# Antibody mutations against a DUF4911 domain-containing protein

The target is a DUF4911 domain-containing protein from Flammeovirga: MSIYHSLFDLMLGKWMLFHNKNYPSGKILKITTAWIDYLNTYQLSITIQQTEQESTLVRIPLEYDSEDYYIKLLRGSLGVLFDSKEELDEELVSQH

The starting Fv, with heavy (H:) and light (L:) chains each numbered sequentially, is: VH: QVQLQQSGGGSVKPGGSLKLSCSASGFKVSNYKMSWVRQTPEKRLEWVASMAYADYSDYPDTVKGRFTISRDTVKNIVYLQMSSLRSEDTAMYYCVRSGVFGSYWGQGTTVTVSS VL: DVLLTQTPLSLPVSLGEQASISCRSSQSLLDSQGDNLLEWYLQKPGQSPKLLIYKASNRFSGVPDRFSGSGSGTDFTLKISRVEAEDLGIYYCFQDLKLPYTFGGGTKLEIK

Backbone model:
Amino acid sequence: MSIYHSLFDLMLGKWMLFHNKNYPSGKILKITTAWIDYLNTYQLSITIQQTEQESTLVRIPLEYDSEDYYIKLLRGSLGVLFDSKEELDEELVSQH
Amino acid sequence: QVQLQQSGGGSVKPGGSLKLSCSASGFKVSNYKMSWVRQTPEKRLEWVASMAYADYSDYPDTVKGRFTISRDTVKNIVYLQMSSLRSEDTAMYYCVRSGVFGSYWGQGTTVTVSS
Amino acid sequence: DVLLTQTPLSLPVSLGEQASISCRSSQSLLDSQGDNLLEWYLQKPGQSPKLLIYKASNRFSGVPDRFSGSGSGTDFTLKISRVEAEDLGIYYCFQDLKLPYTFGGGTKLEIK
Repeated sequence: MSIYHSLFDLMLGKWMLFHNKNYPSGKILKITTAWIDYLNTYQLSITIQQTEQESTLVRIPLEYDSEDYYIKLLRGSLGVLFDSKEELDEELVSQH
Repeated sequence: QVQLQQSGGGSVKPGGSLKLSCSASGFKVSNYKMSWVRQTPEKRLEWVASMAYADYSDYPDTVKGRFTISRDTVKNIVYLQMSSLRSEDTAMYYCVRSGVFGSYWGQGTTVTVSS
Repeated sequence: DVLLTQTPLSLPVSLGEQASISCRSSQSLLDSQGDNLLEWYLQKPGQSPKLLIYKASNRFSGVPDRFSGSGSGTDFTLKISRVEAEDLGIYYCFQDLKLPYTFGGGTKLEIK
């Protein structure tokens, strides 16, 4: 567990653009996981900041085992991580 | 403008080694999932390596332990180190950048493994 | 491993006709967020593969609207409403939901 929590620390403060269009892009403020009984699986919760005063909790149910969701983040399966808002904005502009 | 310029291919005998290079411009290689995909002489496409966030890498069993993807974030270059090469590794190797809005491919580098 | 089976292997067409290419997956390509992680590529002679469709149905930037993708789960289709000469080449489907990531065997689109 400790190696996986230190991986979350590497991602905090990065700017995320999700593959899923329904999730807002923004700065990662917090990443947590929990078992959700009625889903019978783990859920990854990512707090995404859009503005200084606005954030959104993105909830992503996982298929199995707590270790696999860290791997999904590391594989870029959920989205792309940028070092700055400017880099994220450049990616968004380039798609027009 | 996103560009991927490849180099480092060639001919080598079985058991030999090669290191392929993919020089990227228009983006930082550290921000994107970078992959290597090869195309056999029969035109079959095979994924052989990926590296995404925090240098985490994945390989299919066919090349695991023999191929290593890496990157130099200062020079903005992605590498594929290939060792213990076999004749079935003969292919055109492509460097690929994946993102939310699709992928970009390099021009390809030929690797030939024969005695 | 996820096996992607493309049909037909070769598809002769006349310019201006519709073309339809199938990709069948041995496992569902639907992820936990409801996206089908299936892409379509075109490789023209002498070129690298170029992305046409991502997530089963989204056209990549610059791809003409005569290209459309459909399907879900295990069965996917690429359609070209009116084939042009620049559309000739080999079409591949690709999945990146499950390791190892895999390509279909290809479908060659060629003139009758």

All structures and binding effects described here are computed predictions, not experimental observations.

## H:D58L

This CDR-H2 mutation is predicted to diminish binding sharply. H:Asp58 lies against Arg75 of the target and forms a salt bridge with it. Leucine is similar in size but cannot pair with a positive charge, a likely reason for the loss, although the variant yields no reliable pose to inspect. The starting design remains the incumbent.

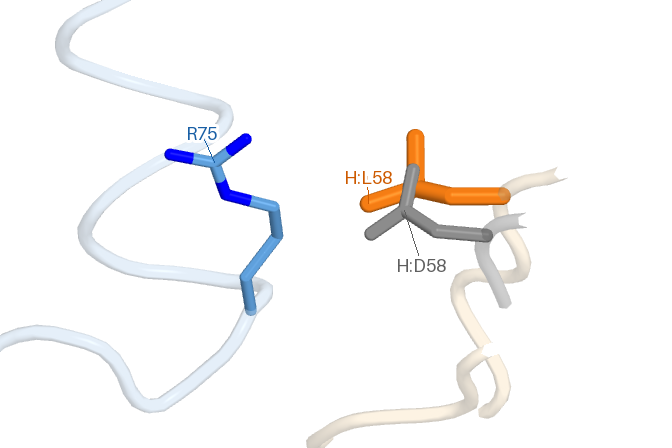
H:D58L near target Arg75, with the old side chain in gray, the new one in orange and the target in blue. Throughout, dashed lines are the polar contacts of just the one model drawn; some don't hold up in repeat predictions, and the text doesn't count them.

## H:R97S and H:G99S

Together, these CDR-H3 mutations score below the incumbent and are dropped. H:Arg97 forms a salt bridge with target Glu91, whereas the short serine holds no lasting contact. H:Gly99 only grazes target His19 and Val80, and its replacement adds just a brush with Glu91. The missing charge pair is a plausible cause, but the two effects cannot be separated here.

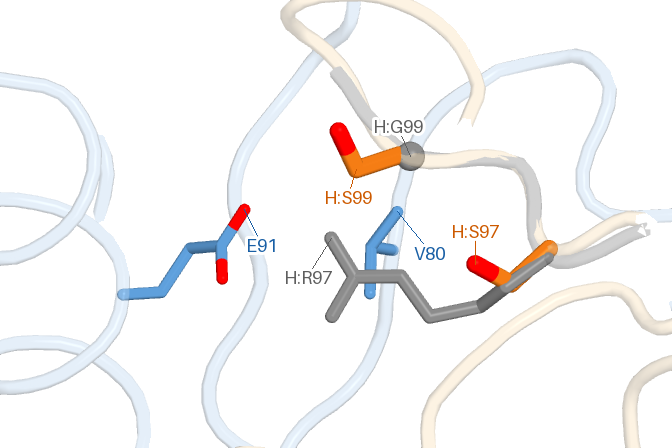
H:R97S and H:G99S with target Val80 and Glu91.

## H:A52V

The variant scores far below the incumbent. In CDR-H2, the methyl group of H:Ala52 rests against target Arg75. With valine, the complex cannot be modelled with confidence, which suggests there is too little room for a branched side chain. Alanine stays.

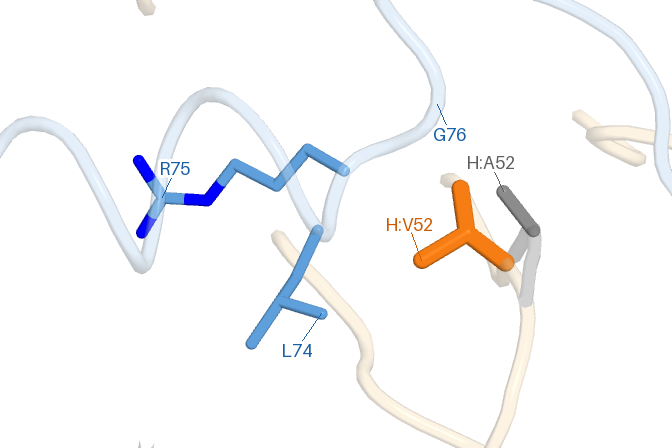
H:A52V with target Leu74, Arg75 and Gly76.

## H:F101T

A steep fall in predicted binding follows this CDR-H3 mutation. The ring of H:Phe101 contacts Leu17 on a target strand and Leu92 and Gln95 on a helix. Threonine, smaller and more polar, probably cannot span that surface, and no dependable pose emerges. Phenylalanine is retained.

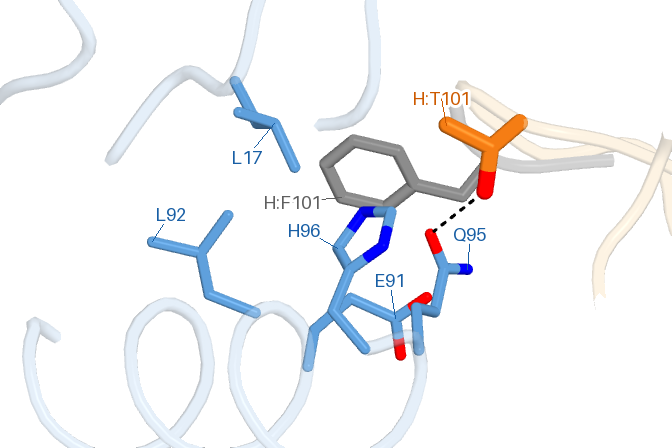
H:F101T with target Leu17, Glu91, Leu92 and Gln95.

## H:Y53L and L:Q33L

This pair is predicted to boost binding and becomes the incumbent. In CDR-H2, H:Tyr53 packs against target Leu10, Met11, Leu74 and Leu81 and hydrogen-bonds to the Leu10 backbone. Leucine gives up that bond but keeps the packing, extends it to Leu7 and Leu73, and preserves a backbone-to-backbone hydrogen bond with Leu74. An aliphatic side chain seems well suited to this leucine-rich patch.

In CDR-L1, L:Gln33 lies against target Asn20 and Tyr23. L:Leu33 stays on Tyr23 and hydrogen-bonds to Asn20 through its own backbone. Either mutation, or both, could account for the gain.

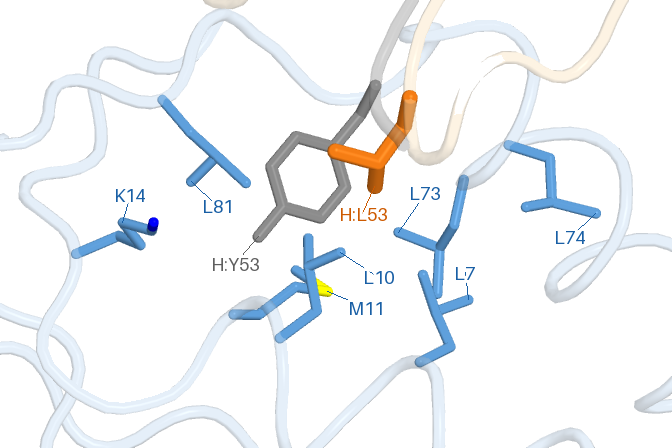
H:Y53L with target Leu7, Leu10, Met11, Leu73, Leu74 and Leu81.

## L:L99R

Arginine at this CDR-L3 position scores far below the incumbent and is discarded. L:Leu99 packs against target Arg75. The mutation would bring a longer, positively charged side chain up to that arginine, so repulsion or crowding may explain why no trustworthy pose is found.

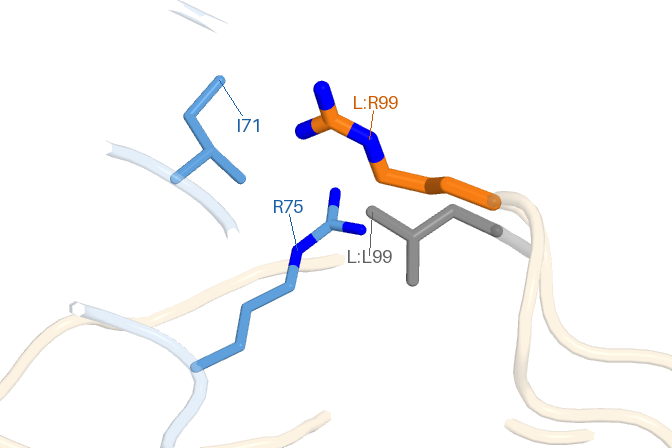
L:L99R with target Ile71 and Arg75.

## H:Y56D

The mutation is predicted to diminish binding greatly. H:Tyr56 in CDR-H2 covers target Leu74 and Arg75. Aspartate might seem a natural partner for arginine, but it removes the broad aromatic face and places a charge beside a leucine. The variant has no reliable pose, so the value of that face is an inference. Tyrosine stays.

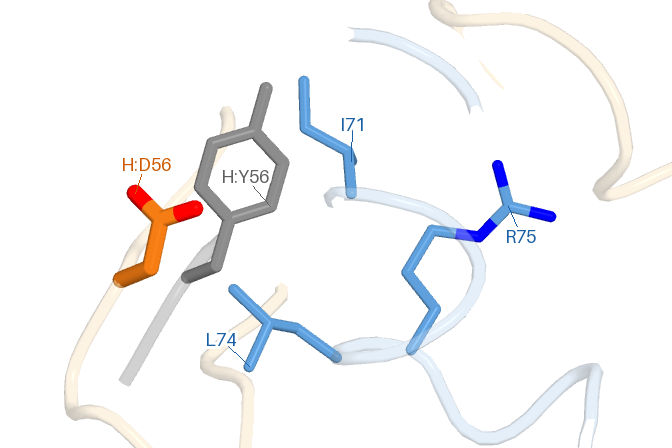
H:Y56D with target Ile71, Leu74 and Arg75.

## H:R97G

This variant scores below the incumbent and is set aside. Glycine loses the salt bridge to target Glu91 and makes no steady contact in its place. Nearby, H:Tyr32 comes away from target Phe82, and H:Phe101 from Glu91. With position 97 changed alone, the result suggests that the arginine matters in its own right, perhaps also by steadying its neighbors.

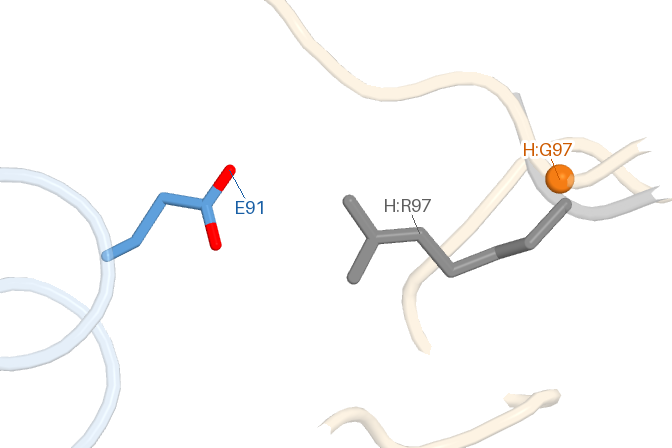
H:R97G with target Glu91.

## H:D58E

Lengthening the acidic side chain is predicted to diminish binding, though less than leucine does here. Glutamate retains both the packing and the salt bridge with target Arg75, while H:Phe101 loses contact with Glu91. The local contacts do not explain the decline; the extra methylene may make the geometry less favorable. Aspartate is kept.

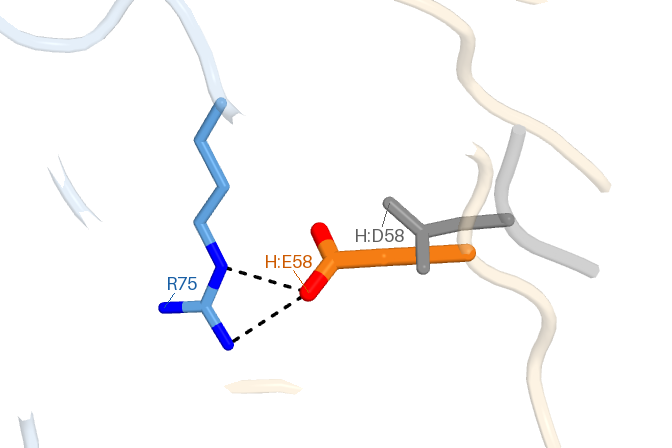
H:D58E with target Arg75.

## H:L53V

The variant scores about level with the incumbent. Valine keeps target Leu73, Leu74 and Leu81 and the backbone hydrogen bond, but no longer reaches Leu7, Leu10 or Met11. Elsewhere, H:Asn31 meets target Phe82, L:Leu33 meets Leu78, and L:Asp35 hydrogen-bonds to Asn20. These gains may offset the shorter reach. With no clear advantage for valine, leucine stays.

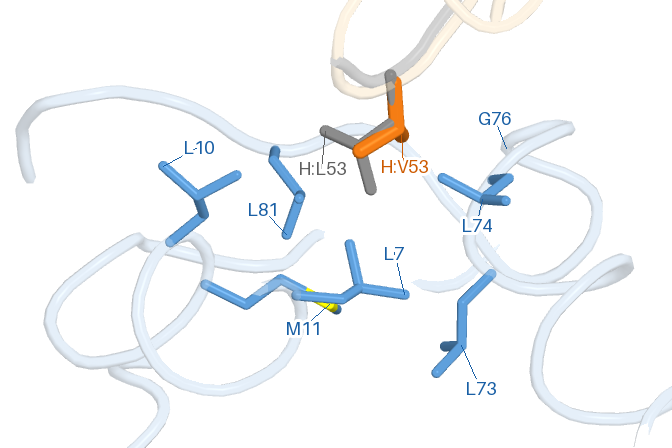
H:L53V with target Leu7, Leu10, Met11, Leu73, Leu74 and Leu81.

## H:A54L

This CDR-H2 mutation is predicted to boost binding and is carried forward. H:Ala54 only skims target Leu10 and Leu74, whereas leucine packs against both and reaches Leu7. Although neighboring H:Leu53 loses Met11, the larger side chain appears to cover hydrophobic surface that alanine leaves unused.

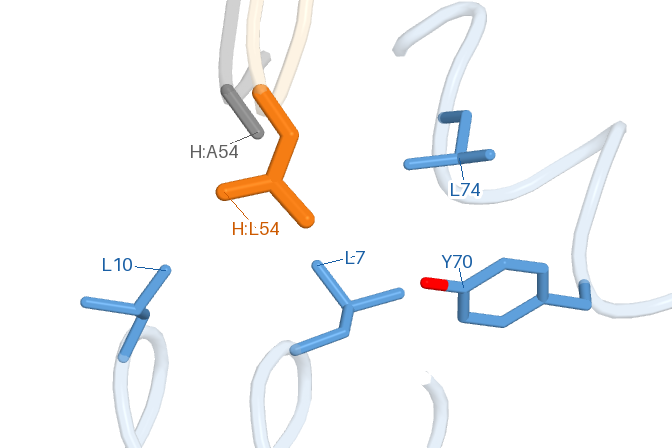
H:A54L with target Leu7, Leu10, Tyr70 and Leu74.

## H:V100E

Glutamate at this CDR-H3 position scores far below the incumbent. H:Val100 sits against target Leu17, Phe18, His19 and Val80, of which glutamate keeps only His19. H:Phe101 trades Glu91 and Leu92 for His19 and Val80, and H:Lys33 loses its hydrogen bond to the Arg75 backbone. A charge on this largely nonpolar surface seems to disturb the wider fit, and valine is retained.

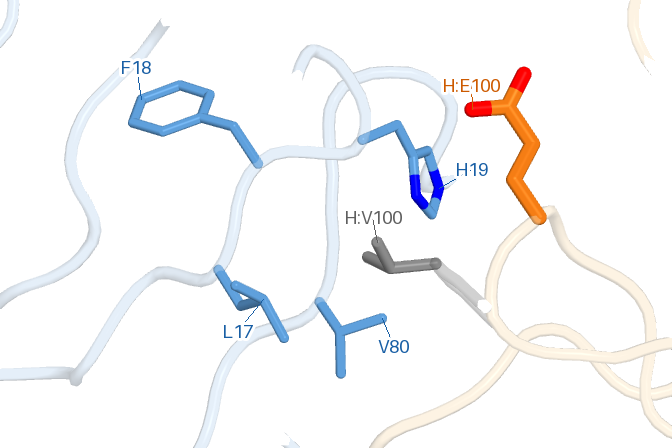
H:V100E with target Leu17, Phe18, His19 and Val80.

## L:K55L

Predicted binding diminishes with this CDR-L2 mutation. L:Lys55 packs against target His19 and hydrogen-bonds to its backbone; leucine has no side-chain donor and hardly reaches the histidine. H:Phe101 also loses Glu91. New contacts from L:Leu33 to target Ile60 and from L:Asp35 to Asn20 apparently do not compensate, so lysine stays.

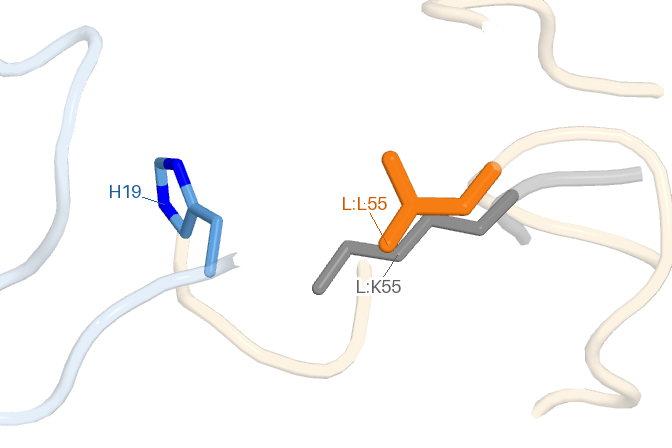
L:K55L with target His19.

## H:L53I

The isomer scores below the incumbent and is not adopted. Isoleucine keeps the backbone hydrogen bond and the packing on target Leu74 and Leu81, but exchanges Leu7 for Gly76. H:Asn31 gains target Phe82 and a hydrogen bond to Glu87, and L:Leu33 gains Ile60. Valine also lost Leu7 and also branches near the backbone, yet carried no clear penalty, so neither feature alone explains the result. The leucine now at H:54 may change what fits beside it.

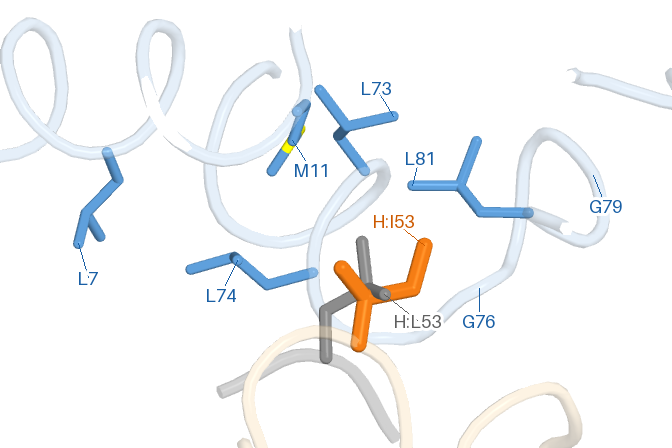
H:L53I with target Leu7, Leu74, Gly76 and Leu81.

## L:G34T

This CDR-L1 variant scores above the incumbent and replaces it. L:Gly34 makes only glancing contact with target Asn20, while threonine packs against His19 and Ser77, and L:Lys55 gains a further hydrogen bond to His19. In exchange, L:Leu33 loses its packing and hydrogen bond with Asn20, and H:Val100 leaves Val80. A small, partly polar side chain plausibly suits these polar target loops.

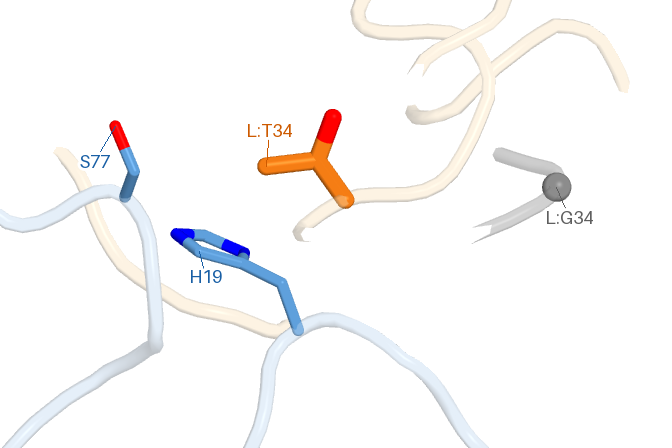
L:G34T with target His19 and Ser77, the old binder superimposed on the new pose.

## H:Y32L

The mutation is predicted to diminish binding. In CDR-H1, H:Tyr32 packs against target Val80, Phe82 and Glu91 and hydrogen-bonds to the glutamate. Leucine retains only Val80, suggesting that hydrophobicity alone cannot replace the ring and its hydroxyl. The incumbent is unchanged.

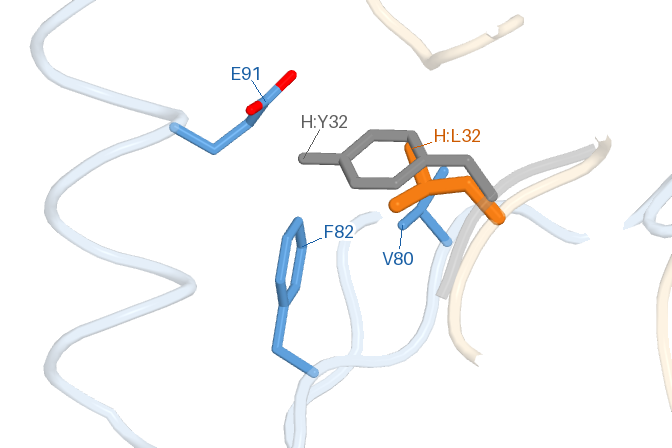
H:Y32L with target Val80, Phe82 and Glu91.

## H:Y32W and H:V100L

The combination scores below the incumbent and is dropped. Tryptophan preserves the packing on target Val80, Phe82 and Glu91 but lacks the hydrogen bond to Glu91. At H:100, leucine keeps target Leu17 and His19 and adds Phe18, Gly79 and Val80, so wider contact does not ensure a better prediction. The missing hydrogen bond would fit the H:Y32L result, but crowding by either larger residue is also possible, and neither is tested alone.

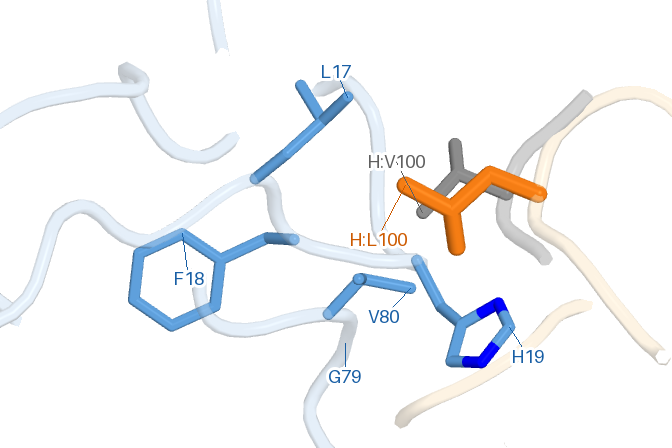
H:V100L with target Leu17, Phe18, His19, Gly79 and Val80.

## What the target asks of a binder

The best design carries H:Y53L, H:A54L, L:Q33L and L:G34T. It scores far above the starting design and has a confidently modelled interface.

Its sequence is: VH: QVQLQQSGGGSVKPGGSLKLSCSASGFKVSNYKMSWVRQTPEKRLEWVASMALLDYSDYPDTVKGRFTISRDTVKNIVYLQMSSLRSEDTAMYYCVRSGVFGSYWGQGTTVTVSS VL: DVLLTQTPLSLPVSLGEQASISCRSSQSLLDSLTDNLLEWYLQKPGQSPKLLIYKASNRFSGVPDRFSGSGSGTDFTLKISRVEAEDLGIYYCFQDLKLPYTFGGGTKLEIK

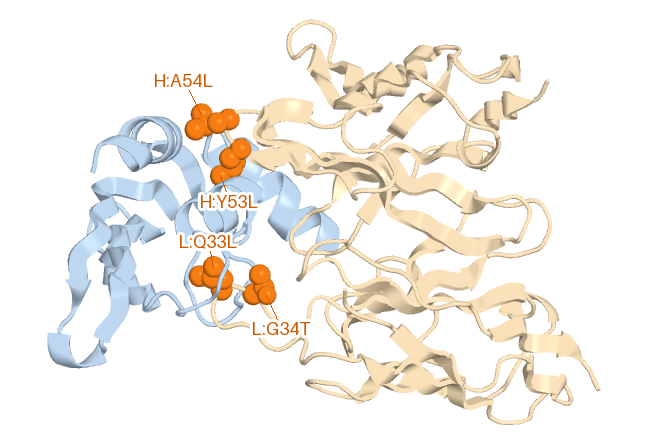
The final complex, with the target in pale blue, the binder in pale orange and side chains that differ from the start as orange spheres.

Around target Arg75, the predictions favor a closely fitted set of partners: aspartate at H:58, a small alanine at H:52, an aromatic face at H:56 and a neutral leucine at L:99. Added bulk at H:52, aspartate at H:56 and a positive charge at L:99 all fare very poorly, and even glutamate is an inferior substitute at H:58.

On the patch formed by target Leu7, Leu10, Leu74 and Leu81, they favor leucines at H:53 and H:54, with the H:53 backbone bonded to Leu74. Valine is tolerated at H:53 beside the original alanine, while isoleucine is disfavored beside H:Leu54. Near target Leu17, they favor nonpolar valine at H:100 and a large phenylalanine at H:101, and count heavily against glutamate and threonine, respectively.

Target Glu91 appears best served by a salt bridge from H:Arg97 and a hydrogen bond from H:Tyr32, and target His19 by hydrogen bonds from L:Lys55 and packing from L:Thr34. H:Lys28, paired with target Asp83 and Glu87, and H:Lys33, bonded to the Arg75 backbone, also take part but are never varied. Overall, the predictions favor keeping these polar partnerships and adding matching side chains where a small residue only grazes the target.